Biochemist: The target is the flagellar secretion chaperone FliS: MSTQAQLRSRYAREAVTTATPAQLVVMLYDRFLKDLSTAETALGSNDIAASHSSLMHAQEIVRELRSSLDTSIWKEGESLARLYDWVLEELMAANLEKDATHVTNARDVMQPLRDTWAEVTRSGITGEK

The starting minibinder is: MSAFEVVEELLSALSPSVIKDIRRRVKKAEGREEEVKEEIRREYGEKAAILFMILFGIHKGEKLLNQ

A model of the two together, with the target as the first chain:
Amino acid sequence: MSTQAQLRSRYAREAVTTATPAQLVVMLYDRFLKDLSTAETALGSNDIAASHSSLMHAQEIVRELRSSLDTSIWKEGESLARLYDWVLEELMAANLEKDATHVTNARDVMQPLRDTWAEVTRSGITGEK
Amino acid sequence: MSAFEVVEELLSALSPSVIKDIRRRVKKAEGREEEVKEEIRREYGEKAAILFMILFGIHKGEKLLNQ
């Protein structure tokens, strides 16, 4: 029994059965940030197909995050939705203009938010009560 | 399942007056956010400090967009 196999199994199970709401958000943010890194590399090497694919997948993740907001419960959800809409515009511009500056702009907004959610996860909030 | 359910639960767990105070302090916390977070934790508890962190993170992001 390998430690890596146990980690992969635990990670997948936590995403489905035991992950907290905050852990799910962090997982989506991490996938998004990986896509941005892939896009930056692809743009820097003029790999149009890879940059397009990575940017489209990043946009799908942001749309998922946005659609999961219930802004009727908290007004800051509206602010967050506007942040996500702005990020979507930057990613579309990156893809249209082939300009990694827009990817950097999106990362500058999303990375601190990811770090905030990660700290929440470390606080042990389970979504109960 | 809502990925942001943690925020909904924090808002339901804290009194409206505490939430209002947290929102007010978020607007004035830039440059002192760790200090303000610890003040809130001491005054209102861990859940209030967590709500502050989340709302401050969103506030900071929004300010970056409005420059």
């Amino acid at each position: 029994m390998s430690t890596q196999a146990q980690l992969r199994s635990r990670y997948a199970r936590e995403a489905v059965t035991t992950a907290t709401p905050a852990q799910l958000v962090v997982m989506l943010y991490d996938r998004f940030l990986k896509d941005l890194s892939t896009a930056e590399t692809a743009l820097g090497s003029n790999d149009i197909a890879a940059s397009h694919s990575s940017l489209m997948h990043a946009q799908e993740i942001v749309r998922e995050l946005r659609s999961s907001l219930d802004t009727s419960i908290w007004k800051e959800g509206e602010s967050l939705a506007r942040l996500y809409d702005w990020v979507l515009e930057e990613l579309m511009a990156a893809n249209l203009e082939k300009d990694a500056t827009h990817v950097t702009n999106a990362r500058d907004v999303m990375q601190p938010l990811r770090d905030t959610w990660a700290e929440v996860t470390r606080s042990g909030i389970t979504g109960e009560k | 399942m809502s990925a942001f359910e943690v925020v909904e639960e924090l808002l339901s767990a804290l009194s409206p007056s505490v939430i209002k105070d947290i929102r007010r302090r978020v607007k004035k916390a830039e440059g002192r956010e760790e200090e303000v977070k610890e003040e809130i934790r001491r005054e209102y508890g861990e859940k209030a400090a967590i709500l502050f962190m989340i709302l401050f993170g969103i506030h900071k992001g929004e300010k970056l967009l409005n420059q």

Where do they meet?

Structural biologist: The binder's first and fourth helices cover a largely hydrophobic surface, including target W74, L80, L83, W117 and V120, bordered by charged E76 and R82. All structures and outcomes here are computed, with no binding measured. Each mutant is built on and compared with the incumbent, the best design so far.

Biochemist: Is L55→K likely to be harmful to binding?

Structural biologist: Yes, it is predicted to be very harmful. In helix 4, L55 rests against target W74 and E76. Lysine makes a salt bridge with E76 but loses W74, suggesting that a charge pair cannot replace hydrophobic cover of that ring.

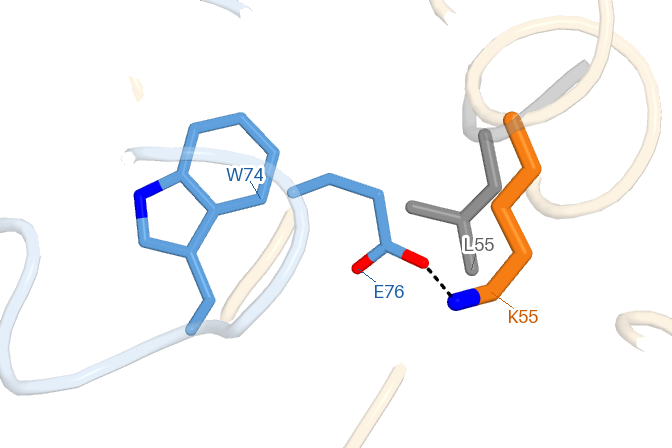
L55→K beside target W74 and E76, with the old side chain gray, the new orange and target residues blue. Only one of the repeated predictions is pictured each time, with dashes for its possible hydrogen bonds; the text follows the consensus of the predictions, so the two can differ.

Biochemist: Should A3→I + I50→L be avoided?

Structural biologist: Yes, predicted binding drops. In helix 1, I3 gains packing against target V25 and W117, but binder F4 loses target V25 and L65. In helix 4, L50 keeps target V120 and S123 but releases I125. Either mutation could be responsible.

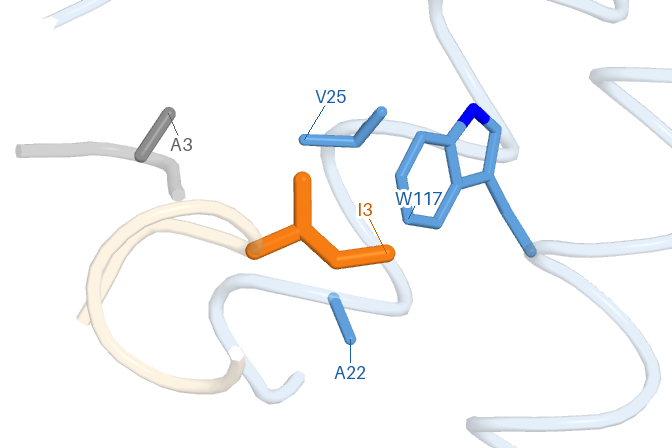
A3→I near target A22, V25 and W117, with the old binder laid onto the new pose.

Biochemist: Before I order I50→L + G61→R, does it hurt binding?

Structural biologist: No, it is predicted to help, and becomes the incumbent. L50 again releases target I125. In helix 4, G61 only grazes target L83, whereas arginine lies along L83, P112 and L113. Its long stem may fill vacant space, though the pair doesn't isolate that effect.

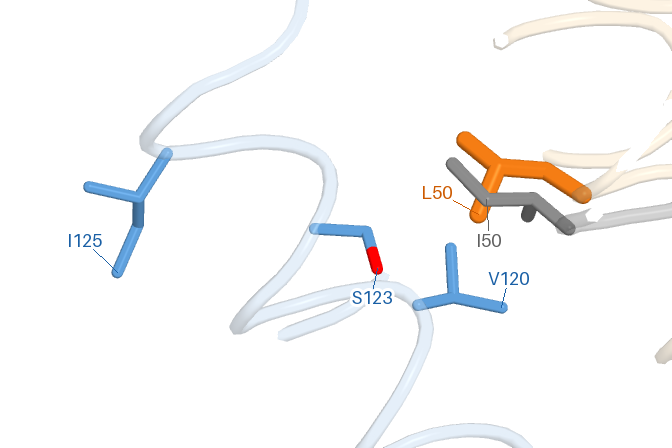
I50→L beside target V120, S123 and I125.

Biochemist: So if I introduce L50→A + E62→V, does binding go down?

Structural biologist: Yes, predicted binding drops sharply. Alanine trades target V120 and S123 for I125. In helix 4, valine touches target S79 and L83 but cannot make glutamate's hydrogen bond to S79 or salt bridge with R82. Both losses may matter.

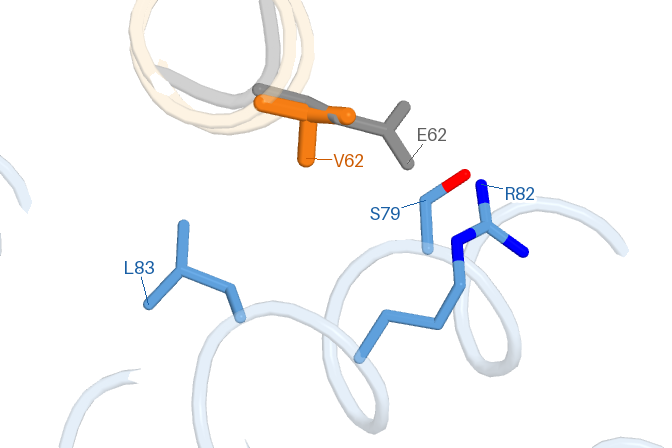
E62→V beside target S79, R82 and L83.

Biochemist: Does V6→W + I54→F tend to improve or spoil binding?

Structural biologist: Seemingly neither, by prediction, so the incumbent stays. Binder position 6, in helix 1, swaps target W117 for V120, while position 54, in helix 4, swaps target T116 and V120 for W74. The rings seem merely to redistribute packing.

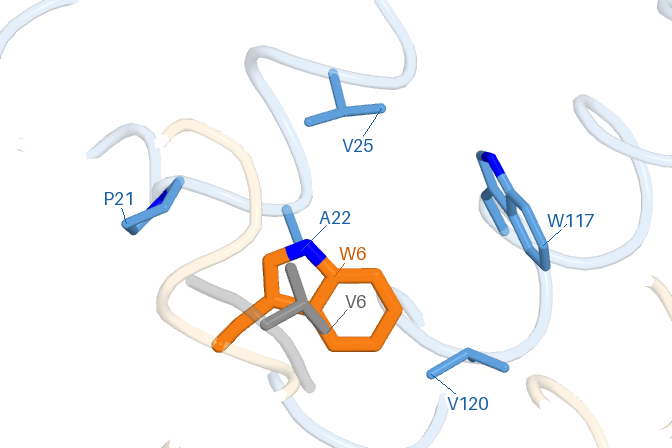
V6→W among target P21, A22, V25, W117 and V120.

Biochemist: Is A3→W + E62→L likely to be harmful?

Structural biologist: Yes, modelled binding weakens. W3 reaches target V25, L69 and L80 but leaves W74. L62 touches target S79, R82 and L83 without glutamate's polar bonds, a loss that may outweigh the added packing.

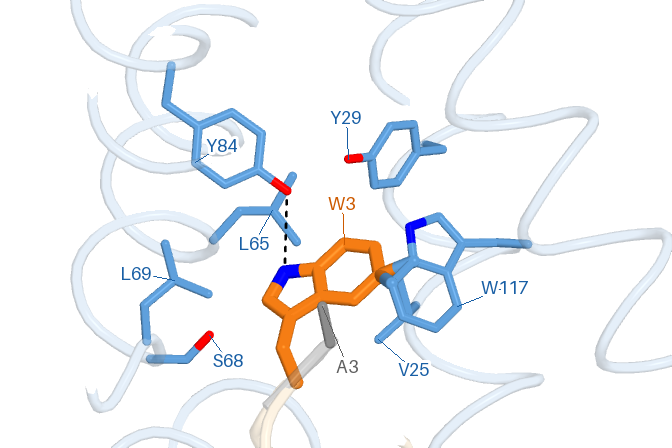
A3→W among target residues including V25, L69 and W117.

Biochemist: Should L50→W + R61→V be avoided?

Structural biologist: Yes, computed binding drops. W50 adds target G124 to leucine's contacts, while V61 trades target P112 for V109. Losing arginine's reach or charge could be the cost, but so could tryptophan's bulk.

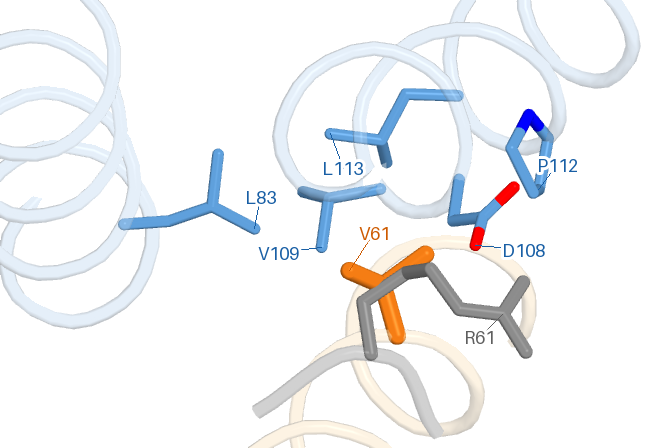
R61→V near target L83, V109, P112 and L113.

Biochemist: Before R23→Y + R61→W goes on the order sheet, does it hurt binding?

Structural biologist: Yes, predicted binding suffers badly. The pair removes the salt bridge from R23, in helix 2, to target E76, and replaces the arginine lying on target L83, P112 and L113. The mutant cannot be placed reliably, so its contacts are unknown.

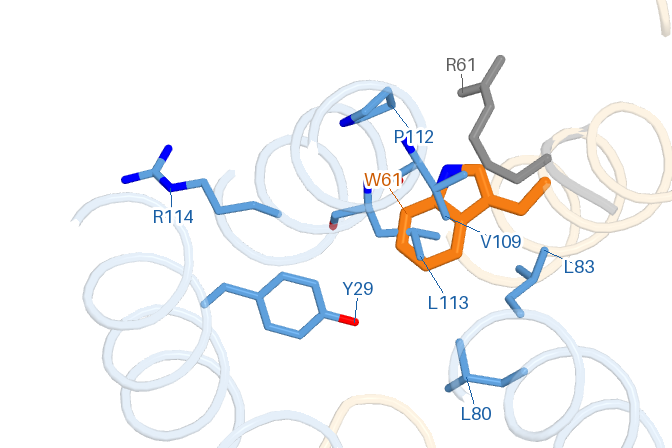
R61→W near target L83, P112 and L113, with the mutant laid onto the earlier design's pose.

Biochemist: If I introduce R61→W alone, does binding go down?

Structural biologist: Yes, steeply in the prediction. Tryptophan keeps target L83 and P112, gains D108 and V109, and loses L113. A rigid, neutral ring apparently substitutes poorly for a flexible, positive chain near the acidic D108.

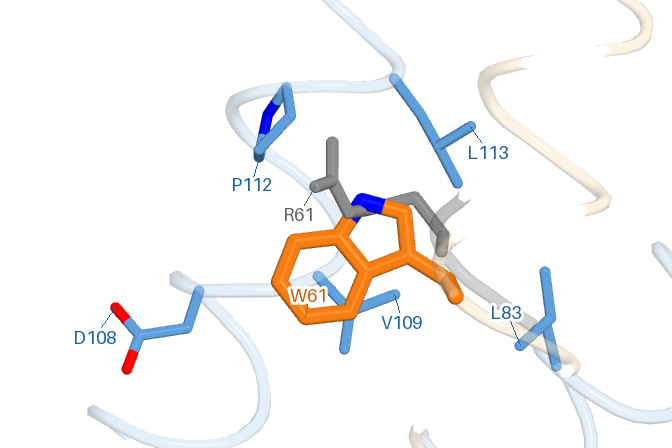
R61→W beside target L83, D108, V109, P112 and L113.

Biochemist: Does R23→K + R61→M tend to improve or spoil binding?

Structural biologist: It is expected to spoil it severely. K23 keeps the salt bridge to target E76 but leaves K75, and M61 keeps arginine's partners while adding target V109. Those contacts hardly explain the drop; the missing charge at binder position 61 may contribute.

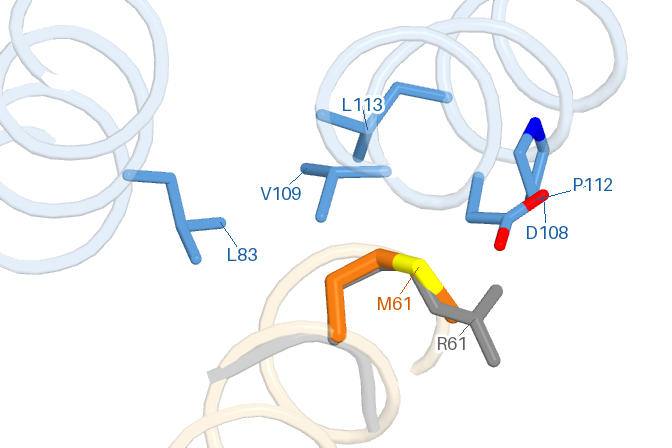
R61→M beside target L83, D108, V109, P112 and L113.

Biochemist: Is A3→I + L65→I likely to be harmful?

Structural biologist: No, it is predicted to be beneficial, and becomes the incumbent. I3 leaves target W74, keeps W117 and reaches V25, L69, L80 and Y84, plausibly filling a hydrophobic pocket. Binder I65, in helix 4, keeps target L83 and W86 but loses V109. Since A3→I also appears in a losing pair, context may matter.

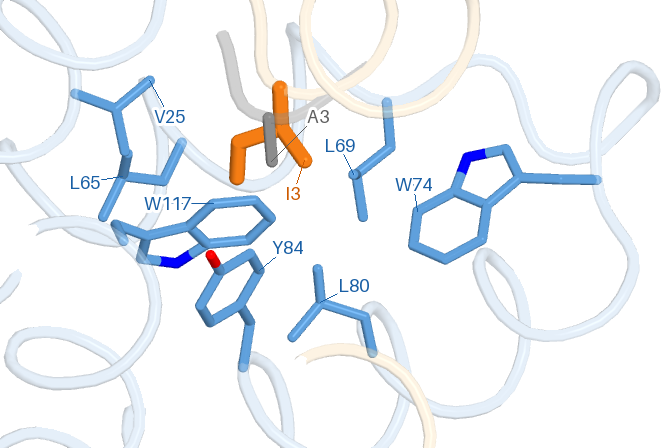
A3→I among target residues including V25, L69, L80, Y84 and W117.

Biochemist: Should E62→P be avoided?

Structural biologist: Yes, predicted binding plunges. The bonds to target S79 and R82 vanish, and proline finds no lasting contact. Lacking a backbone amide hydrogen, it probably also disturbs helix 4.

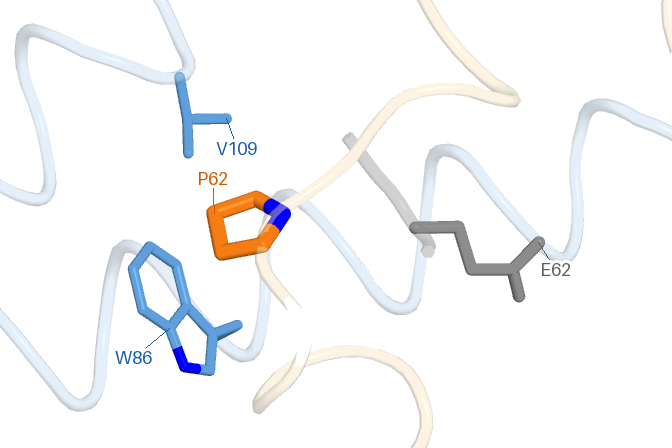
E62→P with target W86 and V109, the old binder laid onto the new pose.

Biochemist: Before I order R61→Y, does it hurt binding?

Structural biologist: Yes, modelled binding suffers greatly. Tyrosine touches target L83, V109 and P112 just as arginine does, so contacts don't explain it. Again, charge or flexibility may be what counts.

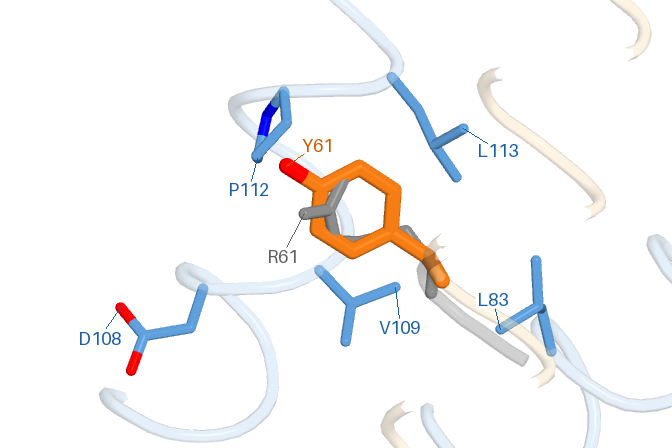
R61→Y beside target L83, D108, V109, P112 and L113.

Biochemist: So with M1→Q + F4→Y, does binding go down?

Structural biologist: No, predicted binding holds steady, and the incumbent stays. Y4 trades target I73 for S68, L69 and W74, and hydrogen-bonds to the backbone of target L65. Perhaps offsetting that, the binder's terminal Q1 loses target L28, and its I3 loses target Y84.

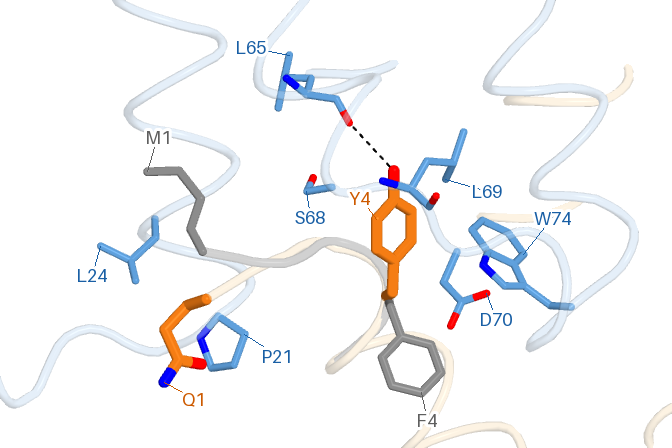
M1→Q + F4→Y near target L24, L65, S68, L69 and W74.

Biochemist: Does E9→K + L55→P tend to improve or spoil binding?

Structural biologist: It is predicted to spoil it badly, with no trustworthy placement of the binder. E9, in helix 1, sits near target E128, so lysine might relieve repulsion. But proline removes the leucine on target W74 and E76 and may distort helix 4. That is my suspect, though unproven.

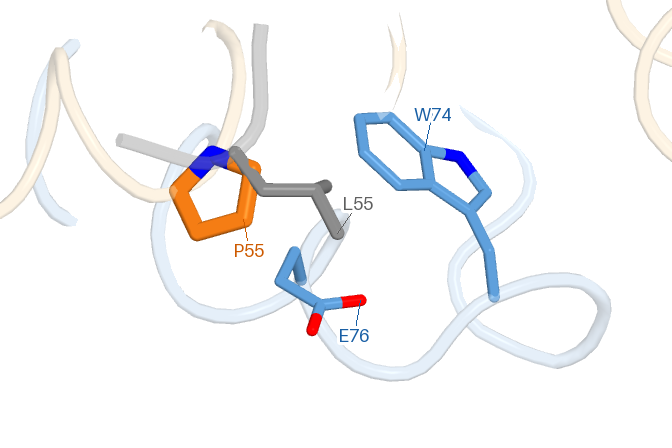
L55→P near target W74 and E76, with the mutant laid onto the earlier design's pose.

Biochemist: Is V6→I likely to be harmful?

Structural biologist: No, the prediction is a benefit, making this the incumbent. Isoleucine keeps target A22 and W117 and trades P21 for V25, so its extra carbon seems to reach further into the hydrophobic patch. Binder E9 also gains a hydrogen bond to the backbone of target T126.

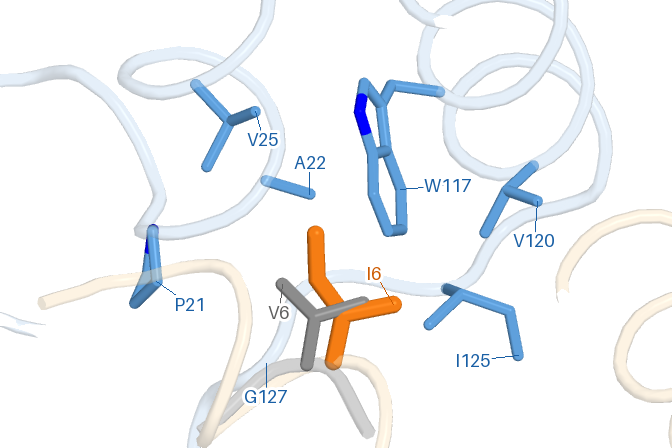
V6→I near target P21, A22, V25 and W117.

Biochemist: Should F4→N + G57→V be avoided?

Structural biologist: No, it boosts predicted binding, and both mutations carry forward. F4 leans on target D70 and I73; asparagine keeps both, adds L69, and hydrogen-bonds to the backbone of S68 and D70. In helix 4, G57 scarcely reaches target L113, while valine settles against P112 and L113. Binder R61 also gains a hydrogen bond to target D108's backbone. The credit cannot be divided.

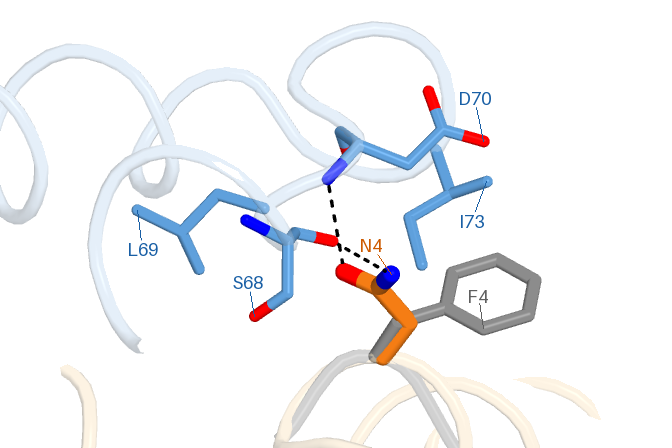
F4→N beside target S68, L69, D70 and I73.

Biochemist: Before I order E5→S + E46→H, does it hurt binding?

Structural biologist: No, it is modelled as essentially neutral, and isn't kept. S5, in helix 1, retains target P21 and G127. H46, in helix 4, touches target S123 without glutamate's hydrogen bond, suggesting that bond is dispensable.

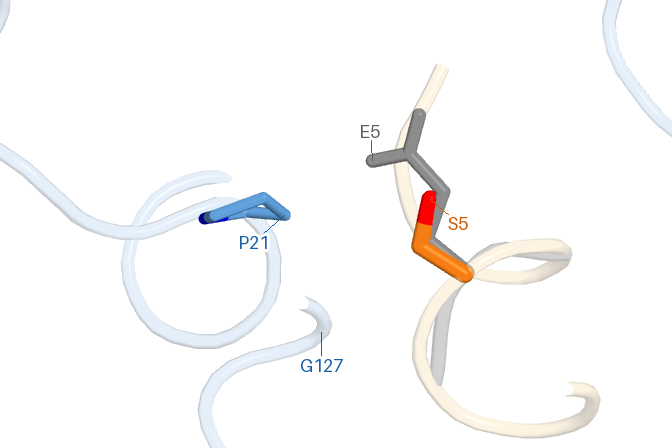
E5→S beside target P21 and G127.

Biochemist: Does E5→D + L50→I tend to improve or spoil binding?

Structural biologist: Neither, it seems from the prediction, so the incumbent stands. The shorter D5 keeps target G127 but loses P21, and I50 keeps target S123 and I125 but loses V120. Both positions appear to tolerate conservative changes.

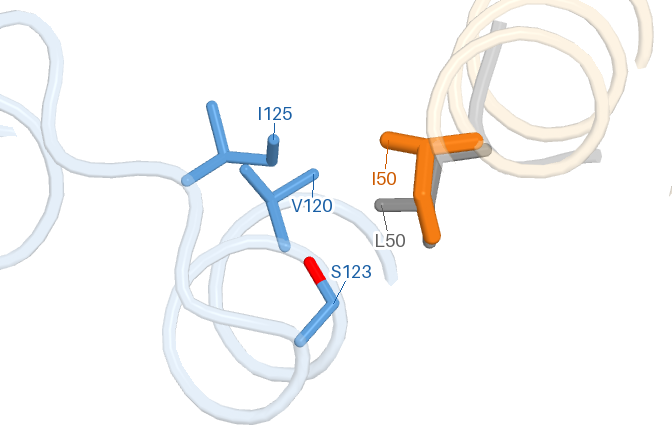
L50→I beside target V120, S123 and I125.

Biochemist: Which design is best overall?

Structural biologist: The one carrying A3→I + F4→N + V6→I + I50→L + G57→V + G61→R + L65→I. It is predicted to bind far better than the start, with a confidently modelled interface.

Its sequence is: MSINEIVEELLSALSPSVIKDIRRRVKKAEGREEEVKEEIRREYGEKAALLFMILFVIHKREKLINQ

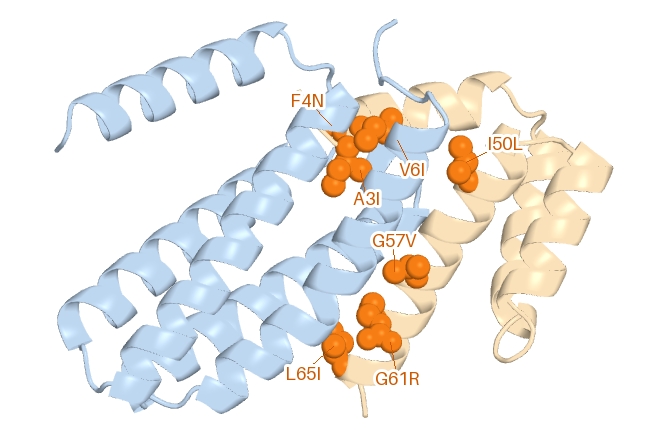
The final complex, with the target pale blue, the binder pale orange and side chains that differ from the start as orange spheres.

Biochemist: So what does FliS want from a binder?

Structural biologist: The predictions favor aliphatic packing with polar anchors at its edges. On helix 1, they favor isoleucines at 3 and 6 against target V25 and W117, and asparagine at 4 for the backbone of target S68 and D70. On helix 4, they favor L55 and I58 over target W74, leucine or isoleucine at 50, I54 on target W117, V57 by target P112 and L113, and I65 on target L83 and W86. Of the retained mutations, only V6→I shows its benefit alone.

The favored anchors are binder R61, reaching target D108's backbone, and binder E62, bonded to target S79 and R82. The predictions argue against aromatic or other neutral replacements at 61, nonpolar residues at 62, lysine at 55 and proline within helix 4. More contacts alone do not ensure better predicted binding.